A binder for this site on a Rieske domain-containing protein faces a mixed chemical problem: acidic side chains, aromatic rings and exposed backbone lie close together, and each calls for a different kind of partner. The binder here is an antibody Fv. All structures, and all judgments of whether binding rises, falls or holds, are computed rather than measured.

Target: MRWRRNYDMVDQNQSHVWTRVAGLDQCAPGNLLGVEADGLRIVLANVDGTIYALEDQCSHQDLPLSDGYLEDDQVECIYHGARFDACTGTATALPGIKPVTTFNVDIRGGDIYVEIAG

Starting Fv: VH: QVQLVQSGAEVKKPGASVKVSCKASGYTYSIYIDHWVRQAPGQGLEWMGRIIFSSAVTKYAPRLQDRVTMTRDTSTSTVYMELSSLRSEDTAVYYCARIEPDPDVPGISEMYWGQGTTVTVSS VL: DVVMTQSPLSLPVTLGQPASISCKSSQSVLQSVTSSKLNWFQQRPGQSPRRLIYKATNRDSGVPDRFSGSGSGTDFTLKISRVEAEDVGVYYCMQDQRLPFTFGQGTRLEIK

In silico complex, binder last:
């Protein structure tokens, strides 16, 4: 379960690493923030004080979701207008069909950590 | 490479509507973000909204939401902005502007502007 | 709405001297730890606007290297290292982090 991605991948021989990606003060409520952890591009979404993390990619192309914006709990891709649930990565409005990968988030002493496969 | 050509100047009475066109020339890709920006005489710039050319998904400035409609025609590479219930304060130059993202480099884009369309609203 | 405040609003500059324009946003426009959704536009007299800088620091194609953008989050600066006659016009900052996208009031640059 902890090793699964949104695509139901199983049994990867990986270690998981918590990486500091930003200060909490850098991602204000209602904002997206693009960050990088171990070469992976991640977008943070602050939904009313709760930080979610998604792969920073509009699902059909390598275009950053962090160039878009957050409306309530939905991340909108400025390139296609696709919308994704910030918590689950599920596509919630066309043209979005394919979900976006999400990551676990932990807040430690005012810093944002994301769990990724090492 | 991209040239945006807008429709000609318009004179309208209060309460009428105006529809401004913006035709793109040159090579056309499926990803374009097309903005409309207006400028009242002697004033600054005001963002009106944008349309994503491929999907026709729109977002409008809340102050204009009830009166503005943006559409596009993929076969003619043209975007349109229609403003209804015109008032004298809608007198402005209306610009279209296109953002073309680089398909290979995230965060890089080109931006092109139309020549502007003067809309005058007077009784 | 995010309010963009430019200063000064009028900027007379001696030809060949540097110029600096400040833009302050009422809330953060950070896009990433290294970039902000802040743009600078130039509008020469009688012309359409032209983007000079995007993401706070990136010069657009064909923009001379005497133009530079700096700043992050809420405080931004456009600098012209040596003002030329063709630089006369109005300069606008604009944020595209939060809808509606908003412009500063504009800074009129004139040769003194």
């Amino acid at each position: 379960m902890r090793w699964r991605r949104n695509y139901d991948m199983v049994d990867q021989n990986q270690s998981h690493v918590w990486t500091r990606v930003a200060g909490l003060d850098q991602c204000a409520p209602g904002n997206l923030l693009g960050v990088e952890a171990d070469g992976l591009r991640i977008v943070l979404a602050n939904v009313d004080g709760t930080i979610y993390a998604l792969e920073d990619q509009c699902s059909h192309q390598d275009l950053p979701l962090s160039d878009g914006y957050l409306e309530d709990d939905q991340v909108e891709c400025i390139y296609h207008g696709a919308r994704f649930d910030a918590c689950t990565g599920t596509a919630t409005a066309l043209p979005g069909i394919k979900p976006v990968t999400t990551f676990n988030v932990d807040i430690r002493g005012g810093d944002i950590y994301v769990e990724i496969a090492g | 490479q991209v040239q945006l050509v807008q429709s000609g100047a318009e004179v309208k009475k209060p309460g009428a509507s105006v529809k401004v066109s913006c035709k793109a020339s040159g090579y056309t890709y499926s990803i374009y973000i097309d903005h409309w920006v207006r400028q009242a005489p002697g004033q600054g710039l005001e963002w009106m909204g944008r349309i994503i050319f491929s999907s026709a998904v729109t977002k409008y400035a809340p102050r204009l939401q009830d009166r503005v409609t943006m559409t596009r025609d993929t076969s003619t590479s043209t975007v349109y902005m229609e403003l209804s219930s015109l008032r004298s304060e809608d007198t402005a130059v209306y610009y279209c502007a296109r953002i073309e993202p680089d398909p290979d480099v995230p965060g890089i884009s080109e931006m092109y502007w139309g020549q502007g369309t003067t809309v005058t609203v007077s009784s | 709405d995010v309010v963009m405040t430019q200063s000064p609003l009028s900027l007379p500059v001696t030809l060949g001297q540097p110029a600096s324009i400040s833009c302050k946003s009422s809330q953060s426009v950070l896009q990433s730890v290294t970039s902000s959704k802040l743009n600078w536009f130039q509008q020469r007299p009688g012309q359409s606007p032209r983007r000079l800088i995007y993401k706070a620091t990136n010069r657009d194609s064909g923009v001379p290297d005497r133009f530079s953008g700096s700043g992050s989050g809420t405080d931004f600066t456009l600098k012209i290292s040596r003002v030329e006659a063709e630089d006369v016009g109005v300069y606008y900052c604009m944020q595209d982090q939060r809808l509606p996208f908003t412009f500063g009031q504009g800074t009129r640059l004139e040769i003194k």

Numbering is sequential along each chain. Binder residues are marked VH or VL, and unmarked residues belong to the target.

At the outset, VH I31, VH I33, VH I52 and VH P101 gather around target Y79, while VH R50 and VH K59 face the acidic patch of E71 and E76. VL Q31 pairs backbone to backbone with G34, and CDR-L3 meets G30, N31 and Y69. Each mutant is made from the baseline, the best design so far, and only an improvement is carried forward.

## VH position 59

According to the structural model, VH K59->R leaves binding about the same. Lysine in this CDR-H2 position already forms salt bridges with E71 and E76. Arginine keeps both and adds a hydrogen bond to Y69, but it too sits near the positive R83, so the charge balance changes little.

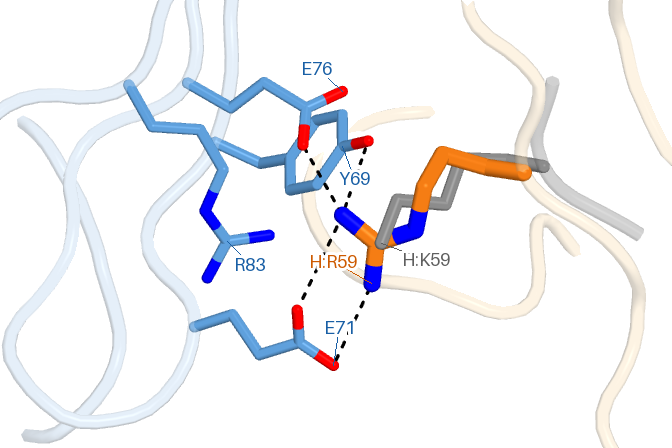
VH K59->R beside target Y69, E71, E76 and R83, with the old side chain gray, the new one orange and target residues blue. The close-ups each come from a single predicted structure, whose polar contacts are dashed; the text counts only contacts that most of the models share.

## VL position 98

Once VL R98->Q is in the sequence, affinity is expected to be essentially unchanged. This CDR-L3 glutamine preserves the contact with G30 and the hydrogen bond to N31, and adds bonds to the backbone of P29 and G30. A positive charge appears unnecessary here.

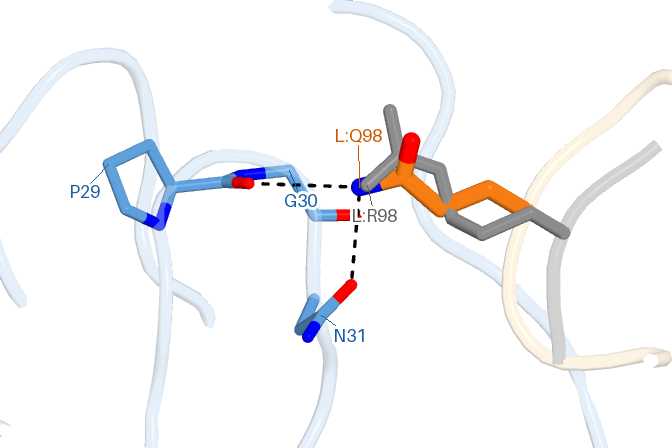
VL R98->Q beside target P29, G30 and N31.

## VH position 55

The mutant carrying VH S55->F roughly matches the baseline in predicted binding. Serine in CDR-H2 hydrogen-bonds to the H80 backbone, whereas phenylalanine lies against H80 and P95. The added nonpolar contact may repay the lost bond.

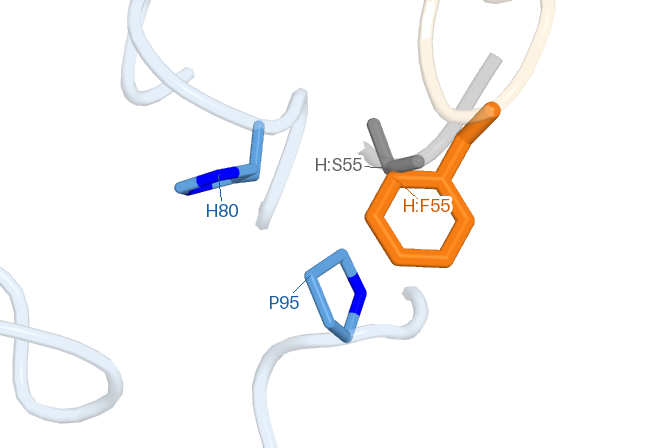
VH S55->F beside target H80 and P95.

## VH 59 with VL 37

In the model, VH K59->R + VL K37->Q has little effect on binding. Arginine again keeps both salt bridges. In CDR-L1, the lysine's hydrogen bonds to the backbone of S66, D67 and G68 give way to a glancing contact, suggesting that these bonds contribute little net energy.

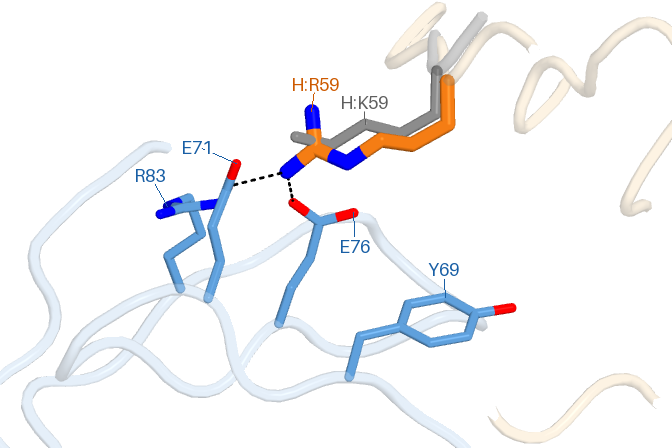
VH K59->R in the double mutant, with target Y69, E71, E76 and R83.

## VH 101 with VL 96

With VH P101->Y + VL D96->S in place, predicted affinity stays about level. Tyrosine in CDR-H3 rests against Y79 as proline does, so the larger ring finds no new partner. Neither residue at VL 96, in CDR-L3, makes a lasting contact with the target.

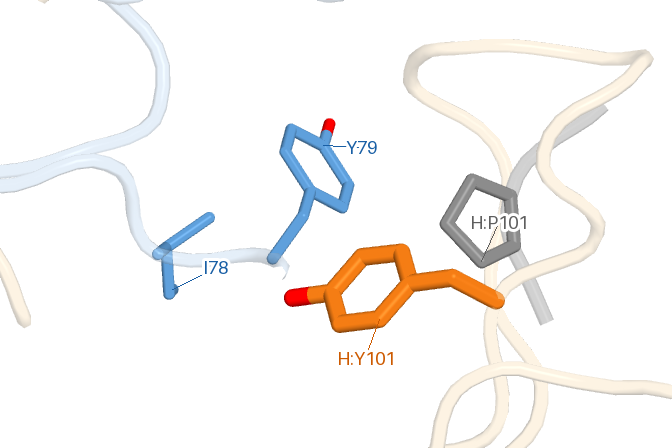
VH P101->Y beside target I78 and Y79.

## VH position 30

The VH S30->T mutant is computed to bind about as well as the baseline. Neither side chain engages the target consistently from this CDR-H1 position. A hydrogen bond appears elsewhere, between VH R50 and Y69, without evident benefit.

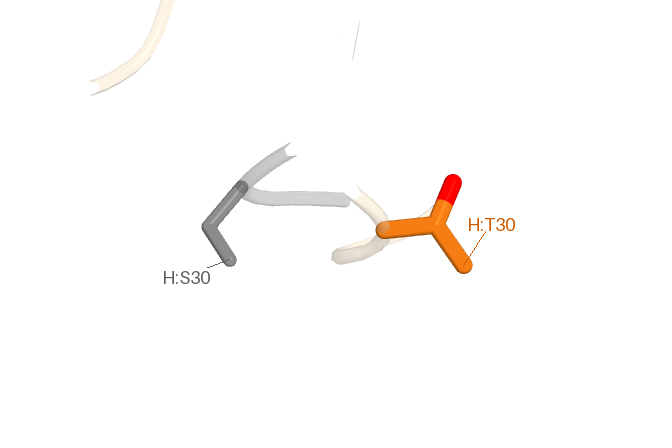
VH S30->T, with the old binder laid onto the new pose and no target residue close enough to draw.

## VH position 52

Modelling indicates that VH I52->L leaves binding largely unaffected. Moving the branch point of this CDR-H2 side chain exchanges contact with Y79 for contact with I78 and retains H80. Either aliphatic shape seems to suit this target loop.

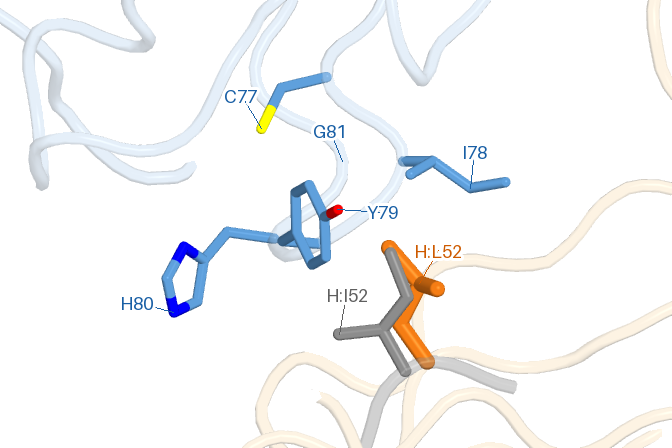
VH I52->L beside the target segment from C77 to G81.

## VH 33 and 59 with VL 98

Once VH I33->T + VH K59->R + VL R98->Q are in the sequence, predicted affinity is higher, and this mutant becomes the baseline. In CDR-H1, the smaller, more polar threonine gives up Y79 and only grazes I78. VH R59 lies against E71 while keeping both salt bridges, and VL Q98 hydrogen-bonds to N31 and the P29 backbone.

The last two substitutions are each neutral alone, so the gain may depend on the combination. The contacts do not explain what threonine contributes.

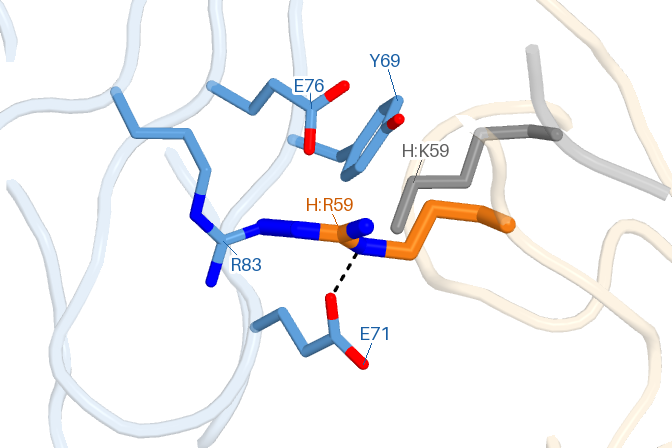
VH K59->R in the triple mutant, with target Y69, E71, E76 and R83.

## VH 59 with VL 99

The Fv carrying VH R59->K + VL L99->R is predicted to bind on a par with the new baseline. Lysine bridges only to E71, but the arginine in CDR-L3 reaches both E71 and E76 and keeps leucine's contact with Y69. The acidic pair can apparently take its countercharge from either chain.

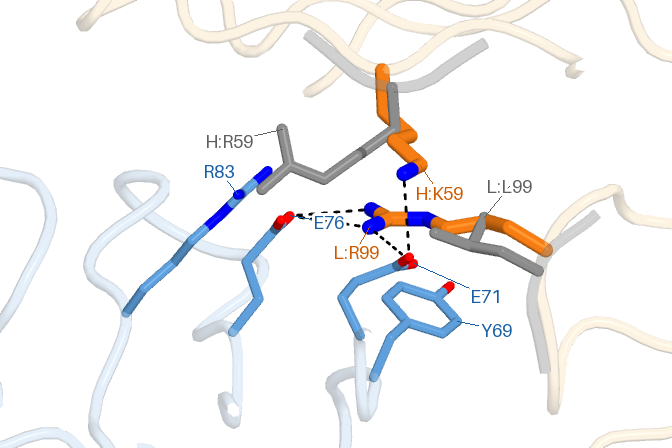
VH R59->K + VL L99->R beside target Y69, E71, E76 and R83.

## VH position 54

According to the model, VH S54->T makes little difference to binding. Serine in CDR-H2 only brushes H80, and threonine has no persistent partner, as befits a position at the rim of the interface.

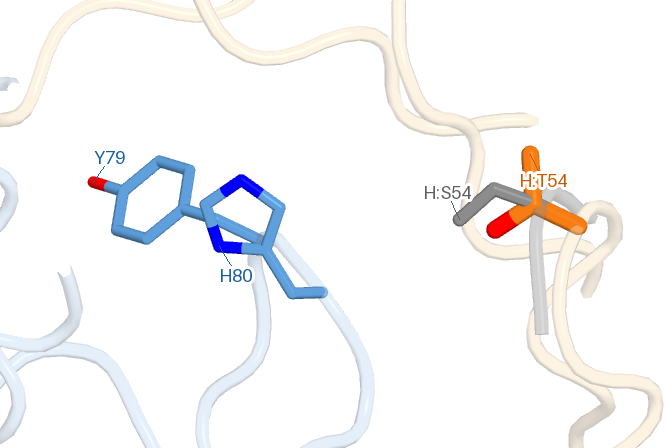
VH S54->T near target Y79 and H80.

## VH 59 with VL 98

With VH R59->K + VL Q98->R, affinity is expected to be lower, so the baseline stands. Lysine touches Y69 and keeps the salt bridge to E71 but loses that to E76, now with no arginine at VL 99 to take over. VL R98 retains the bond to the P29 backbone but loses the one to N31.

Either loss may matter. This mutant differs from the starting Fv only by VH I33->T, so threonine alone does not account for the earlier gain.

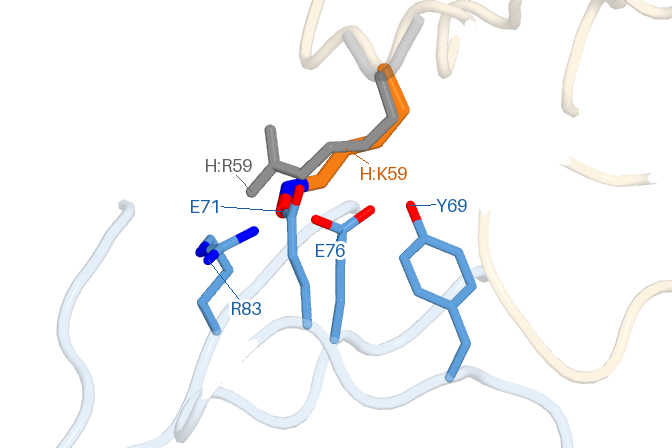
VH R59->K beside target Y69, E71, E76 and R83.

## VL position 101

The mutant bearing VL F101->W outperforms the baseline in predicted binding and replaces it. Phenylalanine in CDR-L3 simply leans on Y69, whereas tryptophan hydrogen-bonds to it. An indole offers both an aromatic surface and an NH donor, plausibly a better match for tyrosine.

The effect may be partly indirect. VH P106 now meets P64 and the VH G107 backbone bonds to D67, although VH R59 loses its bridge to E76.

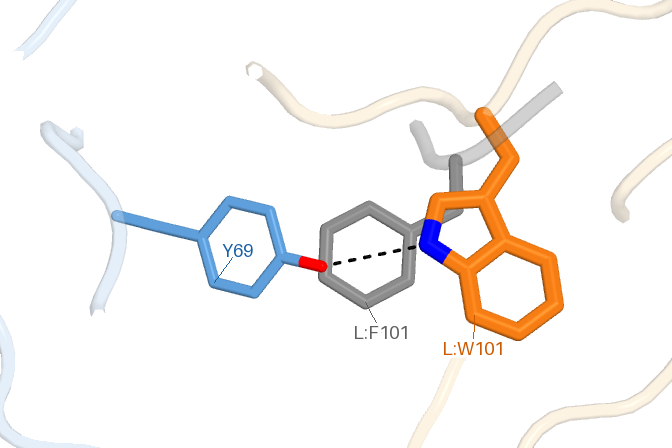
VL F101->W beside target Y69.

## VL positions 33 and 97

In the structural model, VL V33->P + VL Q97->I increases binding, and both substitutions join the baseline. In CDR-L1, valine skims G34, and proline makes similarly faint contact with Q26, L33, G34 and V35. In CDR-L3, isoleucine stays against N31 but forfeits glutamine's hydrogen bond to the L32 backbone. Nearby, VL Q31 gains a bond to the S66 backbone.

Proline may stiffen its loop in a useful shape, but the contacts neither explain the gain clearly nor assign it to one substitution.

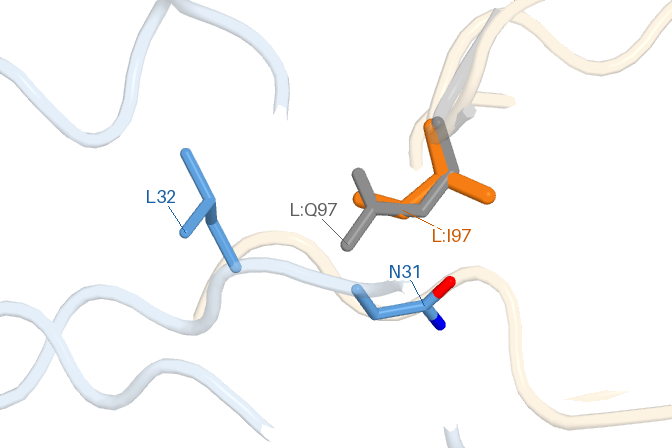
VL Q97->I beside target N31 and L32.

## VH position 107

Once VH G107->A is introduced, computed affinity is much the same. In the current baseline this CDR-H3 glycine scarcely reaches D67, and alanine has no regular target contact. The extra methyl group seems tolerated but unused.

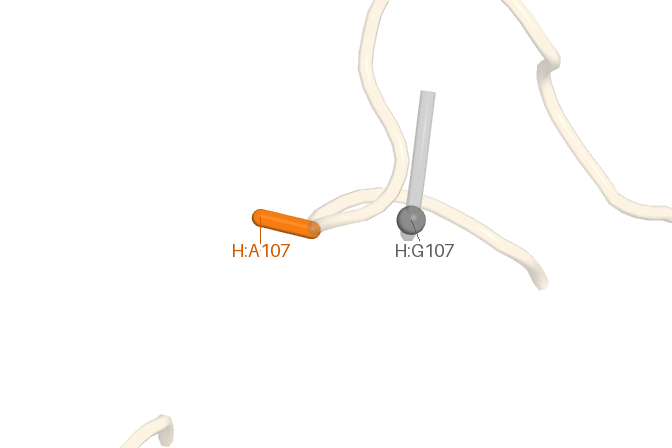
VH G107->A, with the old binder laid onto the new pose and no target residue near enough to draw.

## VH 31 with VL 27 and 31

The mutant carrying VH I31->W + VL Q27->H + VL Q31->L falls short of the baseline in predicted binding and is set aside. Tryptophan in CDR-H1 keeps the contact with Y79 and adds H80. In CDR-L1, histidine remains against A28 but loses the hydrogen bond to the P29 backbone. Leucine preserves the backbone pairing with G34 and touches S66, yet cannot reproduce glutamine's bonds to D67 and the S66 backbone.

The lost hydrogen bonds are a plausible cause, although no substitution is tested separately.

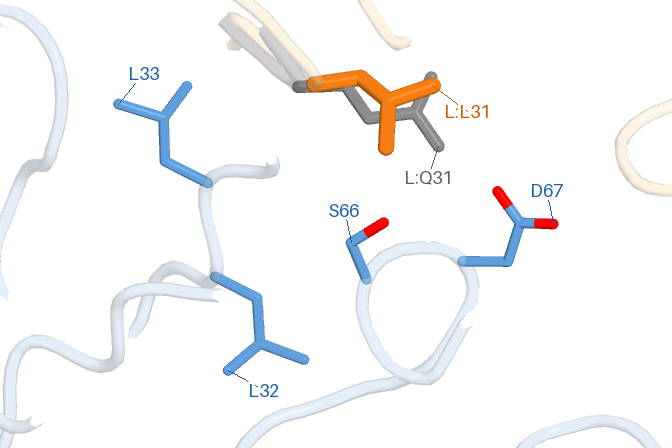
VL Q31->L beside target L32, L33, S66 and D67.

## VL position 33

The model predicts that VL P33->Q leaves binding about the same, and proline stays. Glutamine makes only fleeting contact with V21 and G34, and is as peripheral as the residue it replaces. This argues against any special need for proline's rigidity.

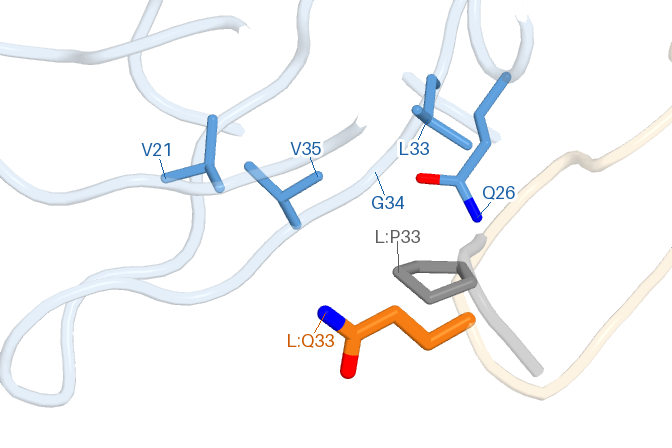
VL P33->Q near target V21, Q26, L33, G34 and V35.

## What the site asks of a binder

The best design carries VH I33->T + VH K59->R + VL V33->P + VL Q97->I + VL R98->Q + VL F101->W. It is predicted to bind far better than the starting Fv, and its interface is modelled with confidence.

Final Fv: VH: QVQLVQSGAEVKKPGASVKVSCKASGYTYSIYTDHWVRQAPGQGLEWMGRIIFSSAVTRYAPRLQDRVTMTRDTSTSTVYMELSSLRSEDTAVYYCARIEPDPDVPGISEMYWGQGTTVTVSS VL: DVVMTQSPLSLPVTLGQPASISCKSSQSVLQSPTSSKLNWFQQRPGQSPRRLIYKATNRDSGVPDRFSGSGSGTDFTLKISRVEAEDVGVYYCMQDIQLPWTFGQGTRLEIK

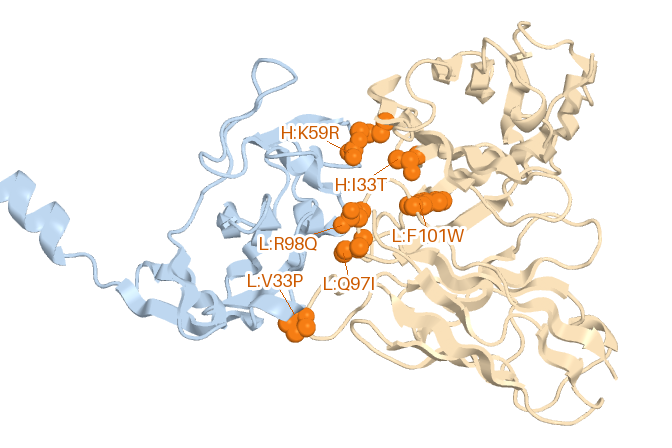
The final complex, with the target pale blue, the binder pale orange and side chains that differ from the start as orange spheres.

The predictions favor positive charge opposite E71 and E76, supplied in the final design by VH R59 to both and VH R50 to E76. At Y69 they favor an aromatic hydrogen-bond donor, VL W101, the only substitution to improve predicted binding on its own, with VL L99 providing nonpolar contact. Neutral amides suit the exposed backbone and its polar neighbors: VL Q27 and VL Q98 serve the stretch from P29 to N31, and VL Q31 serves S66 and D67. Around I78 and Y79, the modest nonpolar side chains of VH I31, VH I52 and VH P101 appear sufficient.

The models give little reason to add larger rings around Y79 and H80, or methyl groups at the rim. They caution against combinations that strip hydrogen bonds from the VL glutamines, including one that also costs a salt bridge to E76.